Engineer: The target is an ACT domain-containing protein from Paraburkholderia, and the sequence shown may be only one domain of it. ACT domains are small folds that often bind amino acids and regulate enzymes. The binder is a nanobody, numbered sequentially along the chain shown rather than by an antibody scheme.
Target sequence: MAIHDHLTTTQIPVRFPDSRRELTVRAKIHGMRVAAVWQVLMSIAGDIENIRFATDQSQGYEEITISFAPTSFESLEAIVDRIKKIPWVADTVLC
Starting nanobody, the first template: QVQLQESGGGLVQAGGSLRLSCAASGNTSRTNLMGWYRQAPGKEREFVAAIFSNGYTDYADSVKGRFTISRDNAKNTVYLQMNSLKPEDTAVYYCASLIAAYWGQGTQVTVSS

Modelled complex:
């Protein structure tokens, strides 16, 4: 997790500030079910700035990468936890 | 803001075909993932098909092989070609962009037996 502190004069934050983050969801080639990812993301759809699909042929994975506007880490952790429970999800990375 | 305008719905006999269109306008940077949902009376809204700007597609199992989603990025328009229509395909069809953040008003598709 990356933290960007642009407060140069007054104090160190006592918790991680809201920041732009990306979530990458991986599935085996041909295993991605966009509907299931879409269903989970509906609750925070207003915070989504971008979403894209890519295939990593060398590693044998399909990836969806979701870019979020600044939002709470707790909200994103809840989303990650739900996505990890989906049977075909091979990996999730939140940066 | 993005605005979505569906068209192409109507009444068709079972076995027939329709082509739905969804024109996106406004802030089209949020159109990287576009899709179609449908809602029949008394049922929950269900996923039909999705397409990414790079052309990757996904479909609900109930329409796979019969429906084809496509897009024209230059026109910011997404299409749903519906073939071999069945009475159970009767629903209001909604265009959606970027994880259901934006919805169209819907277009009625009615398939008669």
């Amino acid at each position: 997790m990356a933290i960007h502190d642009h407060l140069t004069t007054t104090q160190i934050p006592v918790r991680f500030p809201d920041s732009r983050r990306e979530l990458t969801v991986r599935a085996k080639i041909h295993g991605m079910r966009v509907a299931a990812v879409w269903q989970v993301l509906m609750s925070i759809a207003g915070d989504i700035e971008n979403i894209r699909f890519a295939t990593d042929q060398s590693q044998g994975y399909e990836e969806i990468t979701i870019s979020f506007a600044p939002t709470s880490f707790e909200s994103l952790e809840a989303i990650v936890d739900r996505i990890k429970k989906i049977p075909w999800v091979a990996d999730t990375v939140l940066c | 803001q993005v605005q979505l305008q569906e068209s192409g719905g109507g009444l068709v006999q079972a076995g027939g075909s329709l082509r739905l269109s969804c024109a996106a306008s406004g802030n089209t940077s949020r159109t990287n993932l576009m899709g179609w949902y449908r809602q029949a009376p008394g049922k929950e809204r269900e996923f039909v098909a999705a397409i990414f700007s790079n052309g990757y597609t996904d479909y609900a199992d109930s329409v796979k092989g019969r429906f084809t989603i496509s897009r024209d990025n230059a026109k910011n328009t997404v299409y749903l070609q519906m073939n071999s229509l069945k009475p159970e395909d009767t629903a209001v069809y909604y265009c959606a962009s970027l994880i259901a953040a934006y919805w169209g008003q819907g277009t009625q598709v009615t398939v008669s037996s």
What does the site look like?

Analyst: It joins a helix to a neighboring strand. The target's helix offers Val34, Ala35, Trp38, Leu41 and Met42, a mostly greasy face with a large aromatic ring. Its strand runs from Glu49 through Asn50, Ile51 and Arg52 to Phe53, mixing greasy and charged side chains, with open backbone for hydrogen bonds. Arg33 and Glu62 add charge at the edges. Both the structures and the binding outcomes discussed here are computed from predicted models, not measured, so whether any variant really binds is unknown.

Engineer: The first variant is N32R/Y56V, one swap in CDR1 and one in CDR2. What changes?

Analyst: In the template, Asn32 hydrogen-bonds to target Asn50 and to the backbone of Ile51, while Tyr56 lies against target Phe53. The variant scores below the template, which stays. Arg32 keeps only marginal contact with Asn50 and Ile51, whereas Val56 still meets Phe53. Losing Asn32's hydrogen bonds may be the cost, but the two swaps can't be separated.

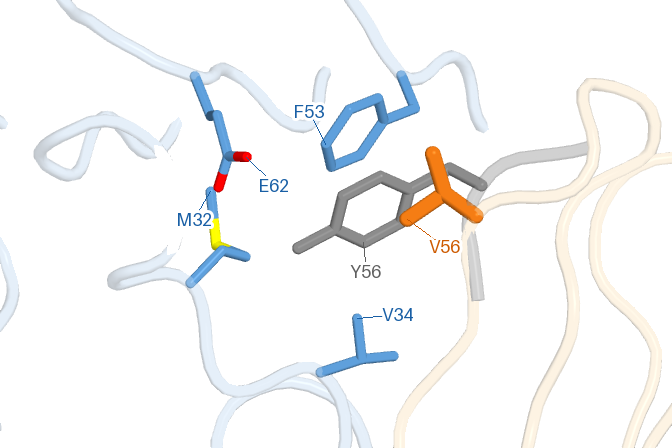
Close-up of Y56V, with the old side chain gray, the new one orange and target residues Met32, Val34, Phe53 and Glu62 blue. Only one of the repeated predictions is pictured each time, with dashes for its possible hydrogen bonds; the text follows the consensus of the predictions, so the two can differ.

Engineer: Y56N alone, on the same template?

Analyst: Tyr56 again starts against target Phe53. This swap is predicted to be very harmful, and the template stands. Asn56 still reaches Phe53, but the binder's Ala50 loses Trp38 and its Phe52 loses Arg52. A small polar side chain is probably a poorer partner for Phe53's greasy ring than tyrosine.

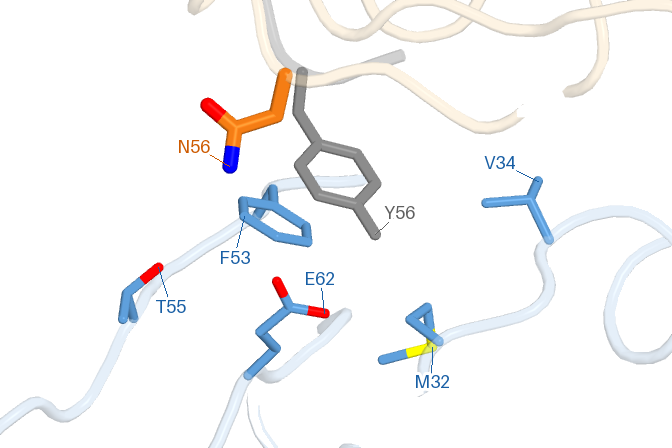
Close-up of Y56N near target residues Met32, Val34, Phe53, Thr55 and Glu62.

Engineer: Now L33I in CDR1, a swap between two greasy residues of equal size.

Analyst: Leu33 sits centrally, touching target Val34, Trp38 and Ile51. Predicted affinity decreases sharply, so the template is unchanged. Ile33 keeps Ile51 alone, and the binder's Ala50 and Ala96 both lose Trp38. Since greasiness is nearly the same, the difference in branching is the likelier cause.

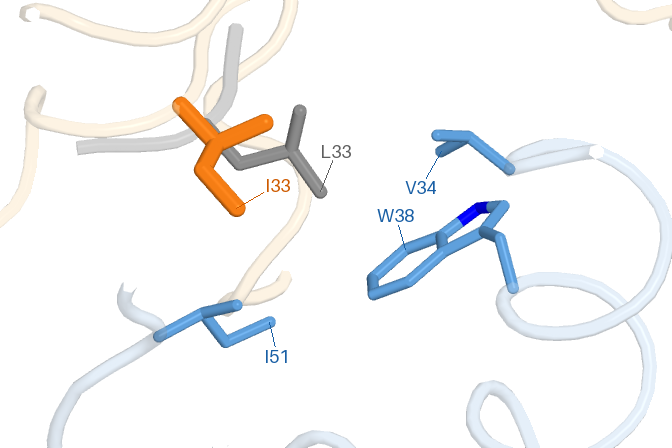
Close-up of L33I with target residues Val34, Trp38 and Ile51.

Engineer: What about L33F/L98R, which pairs that CDR1 position with one in CDR3?

Analyst: Leu33 has the three contacts just described, and Leu98 rests on target Ile48. The variant underperforms the template in silico by a wide margin and is dropped. Its predicted pose is too uncertain to read new contacts. A charged arginine replacing a greasy residue beside Ile48 could be unfavorable, but nothing here separates it from the bulkier Phe33.

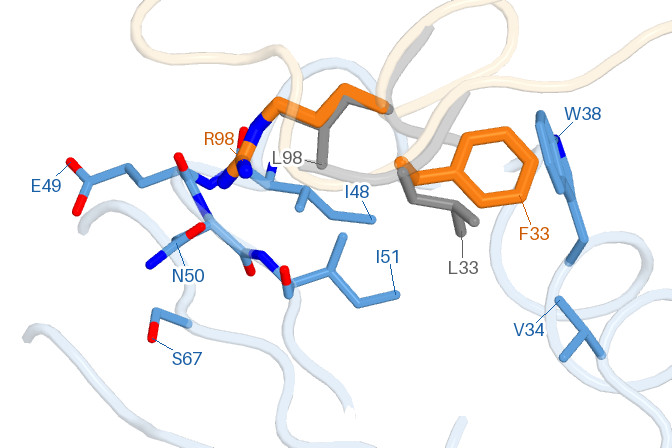
Close-up of L33F and L98R laid onto the earlier design's pose, near target residues Val34, Trp38, Ile48 and Ile51.

Engineer: F52K, in CDR2?

Analyst: Phe52 is a broad greasy anchor, touching target Val34, Ile51, Arg52, Phe53 and Ile64. The swap is predicted to weaken binding greatly, leaving the template in place. No new contacts can be assigned with confidence. Lysine brings positive charge to a spot that includes target Arg52, so repulsion is a plausible reason.

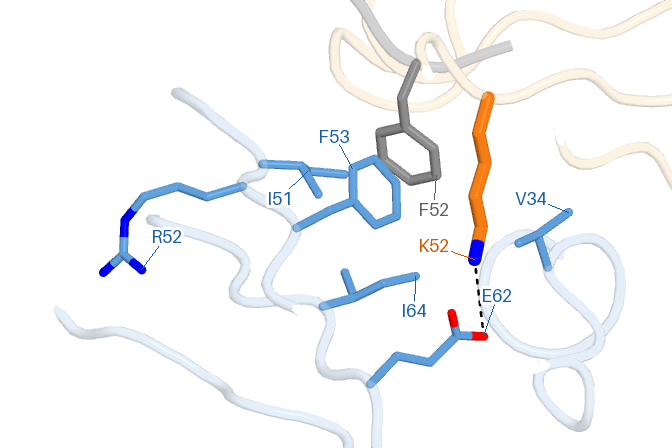
Close-up of F52K around target residues Val34, Ile51, Arg52, Phe53 and Ile64.

Engineer: D58Y, also in CDR2, trades a small acid for a large aromatic.

Analyst: Asp58 touches target Val34 and hydrogen-bonds to its backbone. The variant scores below the template, which is kept. Tyr58 actually gains partners: it meets Met32, Val34, Phe53 and Ile64 and hydrogen-bonds to Glu62. Yet Phe52 loses Val34, and Ala50 and Ala96 lose Trp38. The larger side chain may be crowding its neighbors.

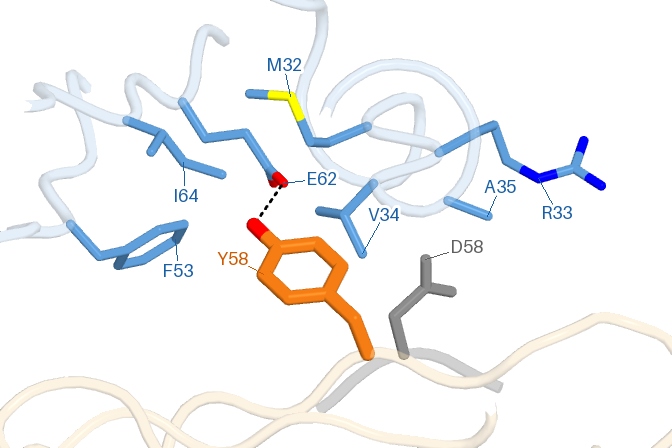
Close-up of D58Y with target residues Met32, Arg33, Val34, Phe53, Glu62 and Ile64.

Engineer: And N54F, between those CDR2 positions?

Analyst: Asn54's side chain hydrogen-bonds to the backbone of target Phe53. With phenylalanine there, predicted affinity falls steeply, and the template remains. Phe54 touches Phe53's side chain but cannot make that hydrogen bond. Phe52 also loses Val34 and Arg52, and Ala50 loses Trp38. Ring contact probably doesn't repay the lost polar link.

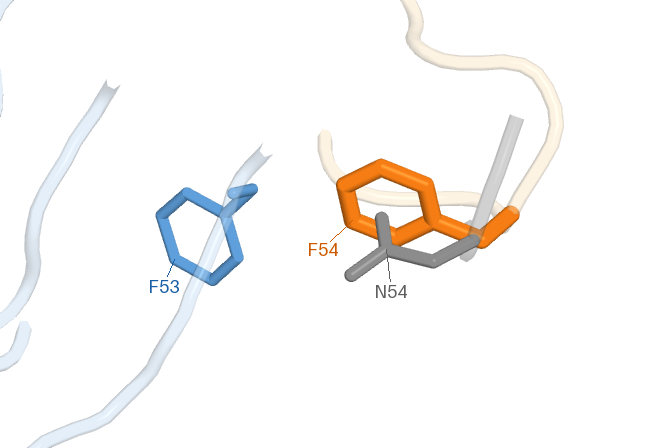
Close-up of N54F beside target residue Phe53.

Engineer: F52G removes the side chain at 52 altogether. What follows?

Analyst: Phe52's five target contacts are at stake. The variant is predicted to bind far more weakly, so it isn't carried forward. Gly52 merely grazes Phe53. Asn54 gains contact with Phe53 and Tyr56 with Met32, but Tyr37, Ala50 and Ala96 all lose Trp38. With no side chain, glycine has little to offer this greasy patch.

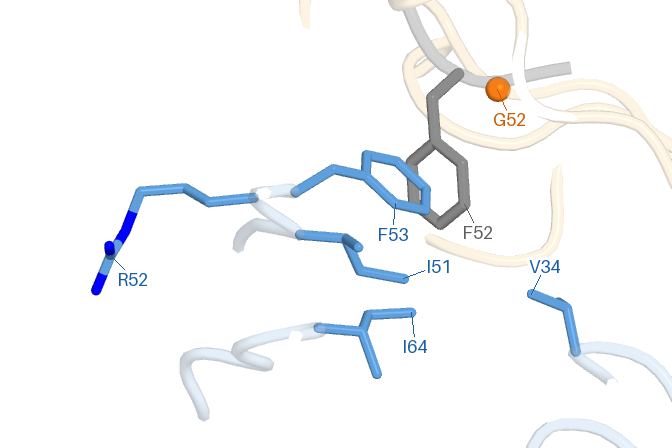
Close-up of F52G with target residues Val34, Ile51, Arg52, Phe53 and Ile64.

Engineer: F52M/N54I changes both CDR2 positions at once.

Analyst: That touches Phe52's broad contact and Asn54's hydrogen bond to the Phe53 backbone. The pair is predicted to be severely harmful; the template holds. Met52 keeps only Phe53 and Ile64, Ile54 meets Phe53 without the hydrogen bond, and the binder's Asp61 loses its salt bridge with target Arg33. Isoleucine's nonpolar side chain can't replace the polar link, though the blame can't be divided.

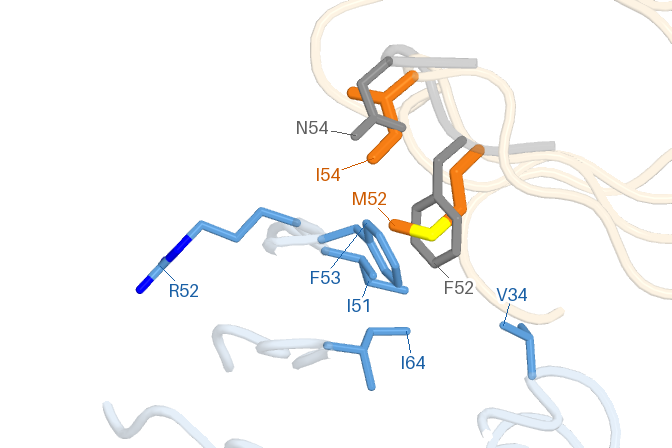
Close-up of F52M and N54I near target residues Val34, Ile51, Arg52, Phe53 and Ile64.

Engineer: F52L keeps position 52 greasy but drops the ring.

Analyst: The same five contacts are in play. This variant also scores far below the template, which doesn't change. Leu52 keeps only Phe53, and Tyr56 loses its own contact there. The smaller side chain's reduced reach may contribute, though the contacts don't fully explain so large a drop.

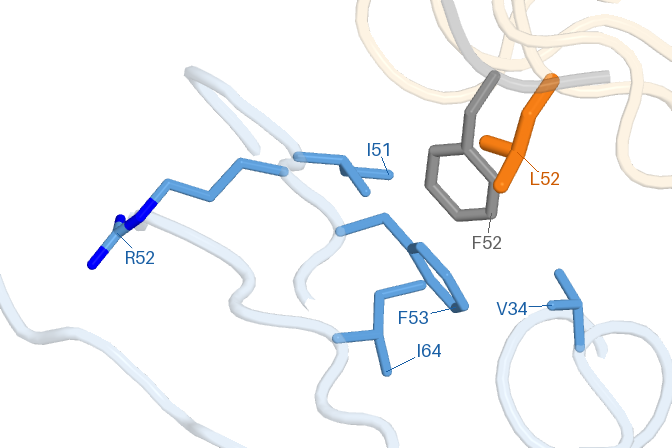
Close-up of F52L with target residues Val34, Ile51, Arg52, Phe53 and Ile64.

Engineer: Y56D/L98Y combines CDR2 and CDR3.

Analyst: Tyr56 starts on target Phe53 and Leu98 on target Ile48. Predicted affinity decreases heavily, and the template stays. The new contacts can't be read from such an uncertain pose. Asp56 would put negative charge near target Glu62, a possible reason, but Tyr98 could equally be responsible.

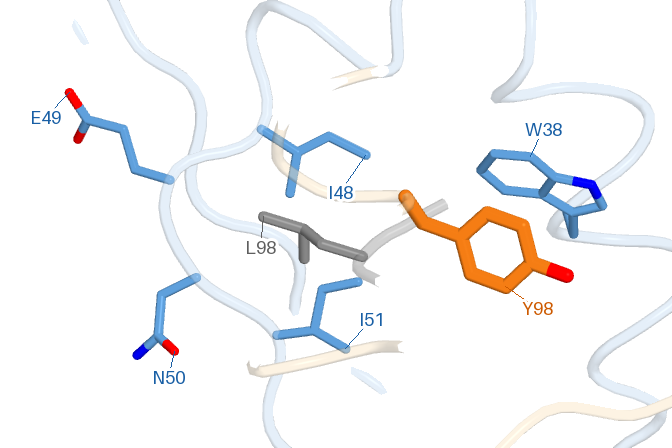
Close-up of L98Y around target residues Trp38, Ile48, Glu49, Asn50 and Ile51.

Engineer: N54E returns to position 54, this time with an acid.

Analyst: Asn54 supplies the hydrogen bond to the backbone of target Phe53. The swap outperforms the template in silico, so N54E joins the template. Glu54 keeps that hydrogen bond and touches both Arg52 and Phe53. Elsewhere, Ala50 gains Val34 and Tyr56 gains Met32. The likely benefit is negative charge beside positive Arg52, without giving up the polar link.

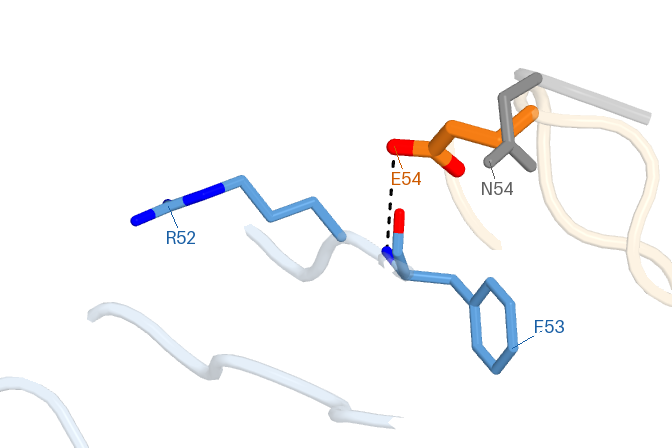
Close-up of N54E beside target residues Arg52 and Phe53.

Engineer: On that new template, what does Y59F/L98S do?

Analyst: Tyr59 bonds to target Arg33 through its own backbone, and Leu98 now touches Trp38, Leu41 and Ile48. The pair is predicted to be harmless, scoring level with the template, which is retained. Phe59 keeps the backbone hydrogen bond, as expected when only the side chain changes. Ser98 has just faint contact with Ala45 and Ile48. Gains elsewhere, such as Arg30 on Glu49, may compensate, but the contacts don't settle it.

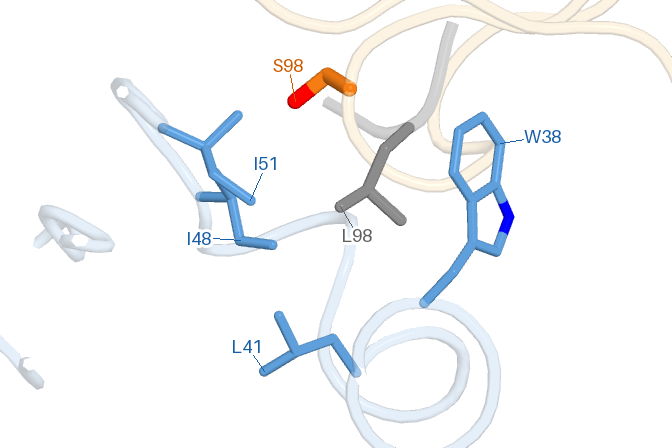
Close-up of L98S with target residues Trp38, Leu41, Ile48 and Ile51.

Engineer: L98S/A100P keeps the serine and adds a proline in CDR3.

Analyst: Leu98 has the same three contacts, while Ala100 shares a backbone-to-backbone hydrogen bond with target Ala45. Again there is essentially no predicted change, and the template stays put. Ser98 touches Ile51; Pro100 gives up the hydrogen bond but meets Trp38 and Met42. Proline's greasy contacts may offset that loss, though the pairing leaves this open.

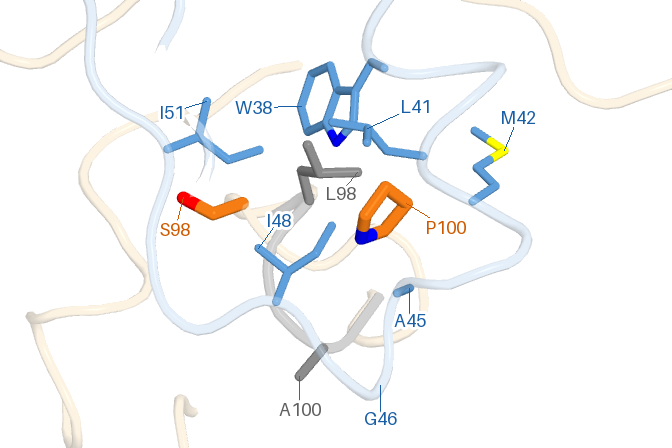
Close-up of L98S and A100P near target residues Trp38, Met42, Ala45, Ile48 and Ile51.

Engineer: F52V/Y56K makes two CDR2 swaps together.

Analyst: Phe52 still has its five contacts. Tyr56 now touches Met32, Val34, Phe53 and Glu62, with hydrogen bonds to Glu62 and Met32's backbone. The variant is predicted to strengthen binding and becomes the template. Val52 keeps only Phe53, while Lys56 touches Val34, Phe53 and Glu62 and forms a salt bridge with Glu62. That charge pairing is a plausible source of the gain, but neither swap is isolated.

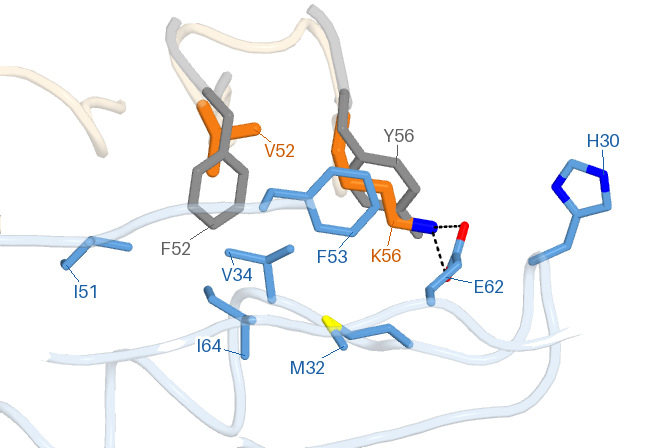
Close-up of F52V and Y56K with target residues Met32, Val34, Ile51, Phe53, Glu62 and Ile64.

Engineer: R30E reverses a charge in CDR1. How does it compare with this template?

Analyst: Arg30's side chain hydrogen-bonds to the backbone of target Ile48. The swap is predicted to be harmful, so the template is not replaced. Glu30 finds no stable partner on the target. Asn32 gains Asn50 but loses Ile51, and Ala100 loses its backbone bond to Ala45. Repulsion from nearby target Glu49 may contribute.

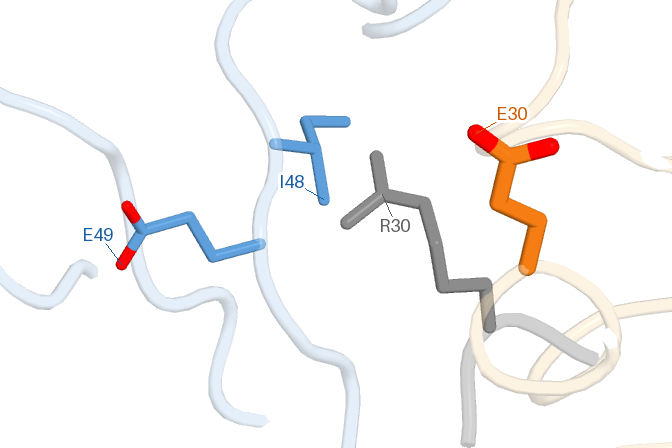
Close-up of R30E near target residues Ile48 and Glu49.

Engineer: Which design stands at the end, and what does this target want?

Analyst: The best design carries F52V, N54E and Y56K, and it scores far above the starting nanobody.
Final sequence: QVQLQESGGGLVQAGGSLRLSCAASGNTSRTNLMGWYRQAPGKEREFVAAIVSEGKTDYADSVKGRFTISRDNAKNTVYLQMNSLKPEDTAVYYCASLIAAYWGQGTQVTVSS

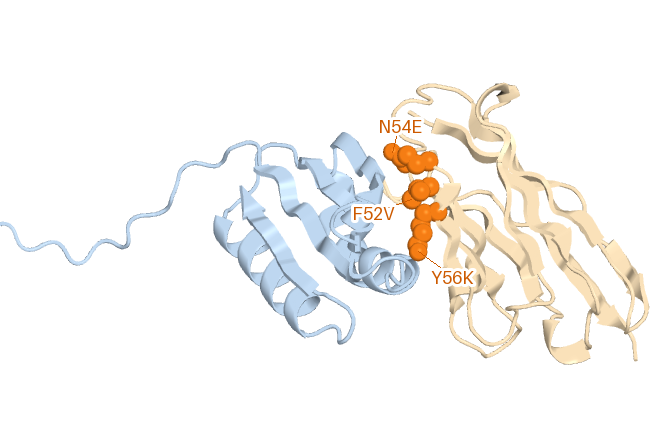
The whole final complex, with the target pale blue, the binder pale orange and the side chains that differ from the start shown as orange spheres.

Analyst: The predictions favor a greasy center with matched charges around it. At binder position 33, leucine suits target Val34, Trp38 and Ile51; even isoleucine is predicted to be costly. At 54, they favor a side chain that hydrogen-bonds to Phe53's backbone, with glutamate also suiting Arg52; greasy replacements fare badly, though isoleucine was tried only alongside another swap. At 56, lysine can pair with Glu62, while asparagine is best avoided.

Position 52 is less simple. Lysine, glycine and leucine each do badly beside Tyr56, yet valine is accepted alongside Lys56, so its merit depends on company or remains unknown. Keeping Asp58 and Arg30 is favored, the first for its links to Val34's backbone and, in the final model, Arg33, the second for its bond to Ile48's backbone. Position 98 looks forgiving of serine in paired variants, while arginine and tyrosine appear only in poor pairs and remain doubtful. Above all, the predictions advise against trading a specific polar link for extra bulk, or placing like charges together.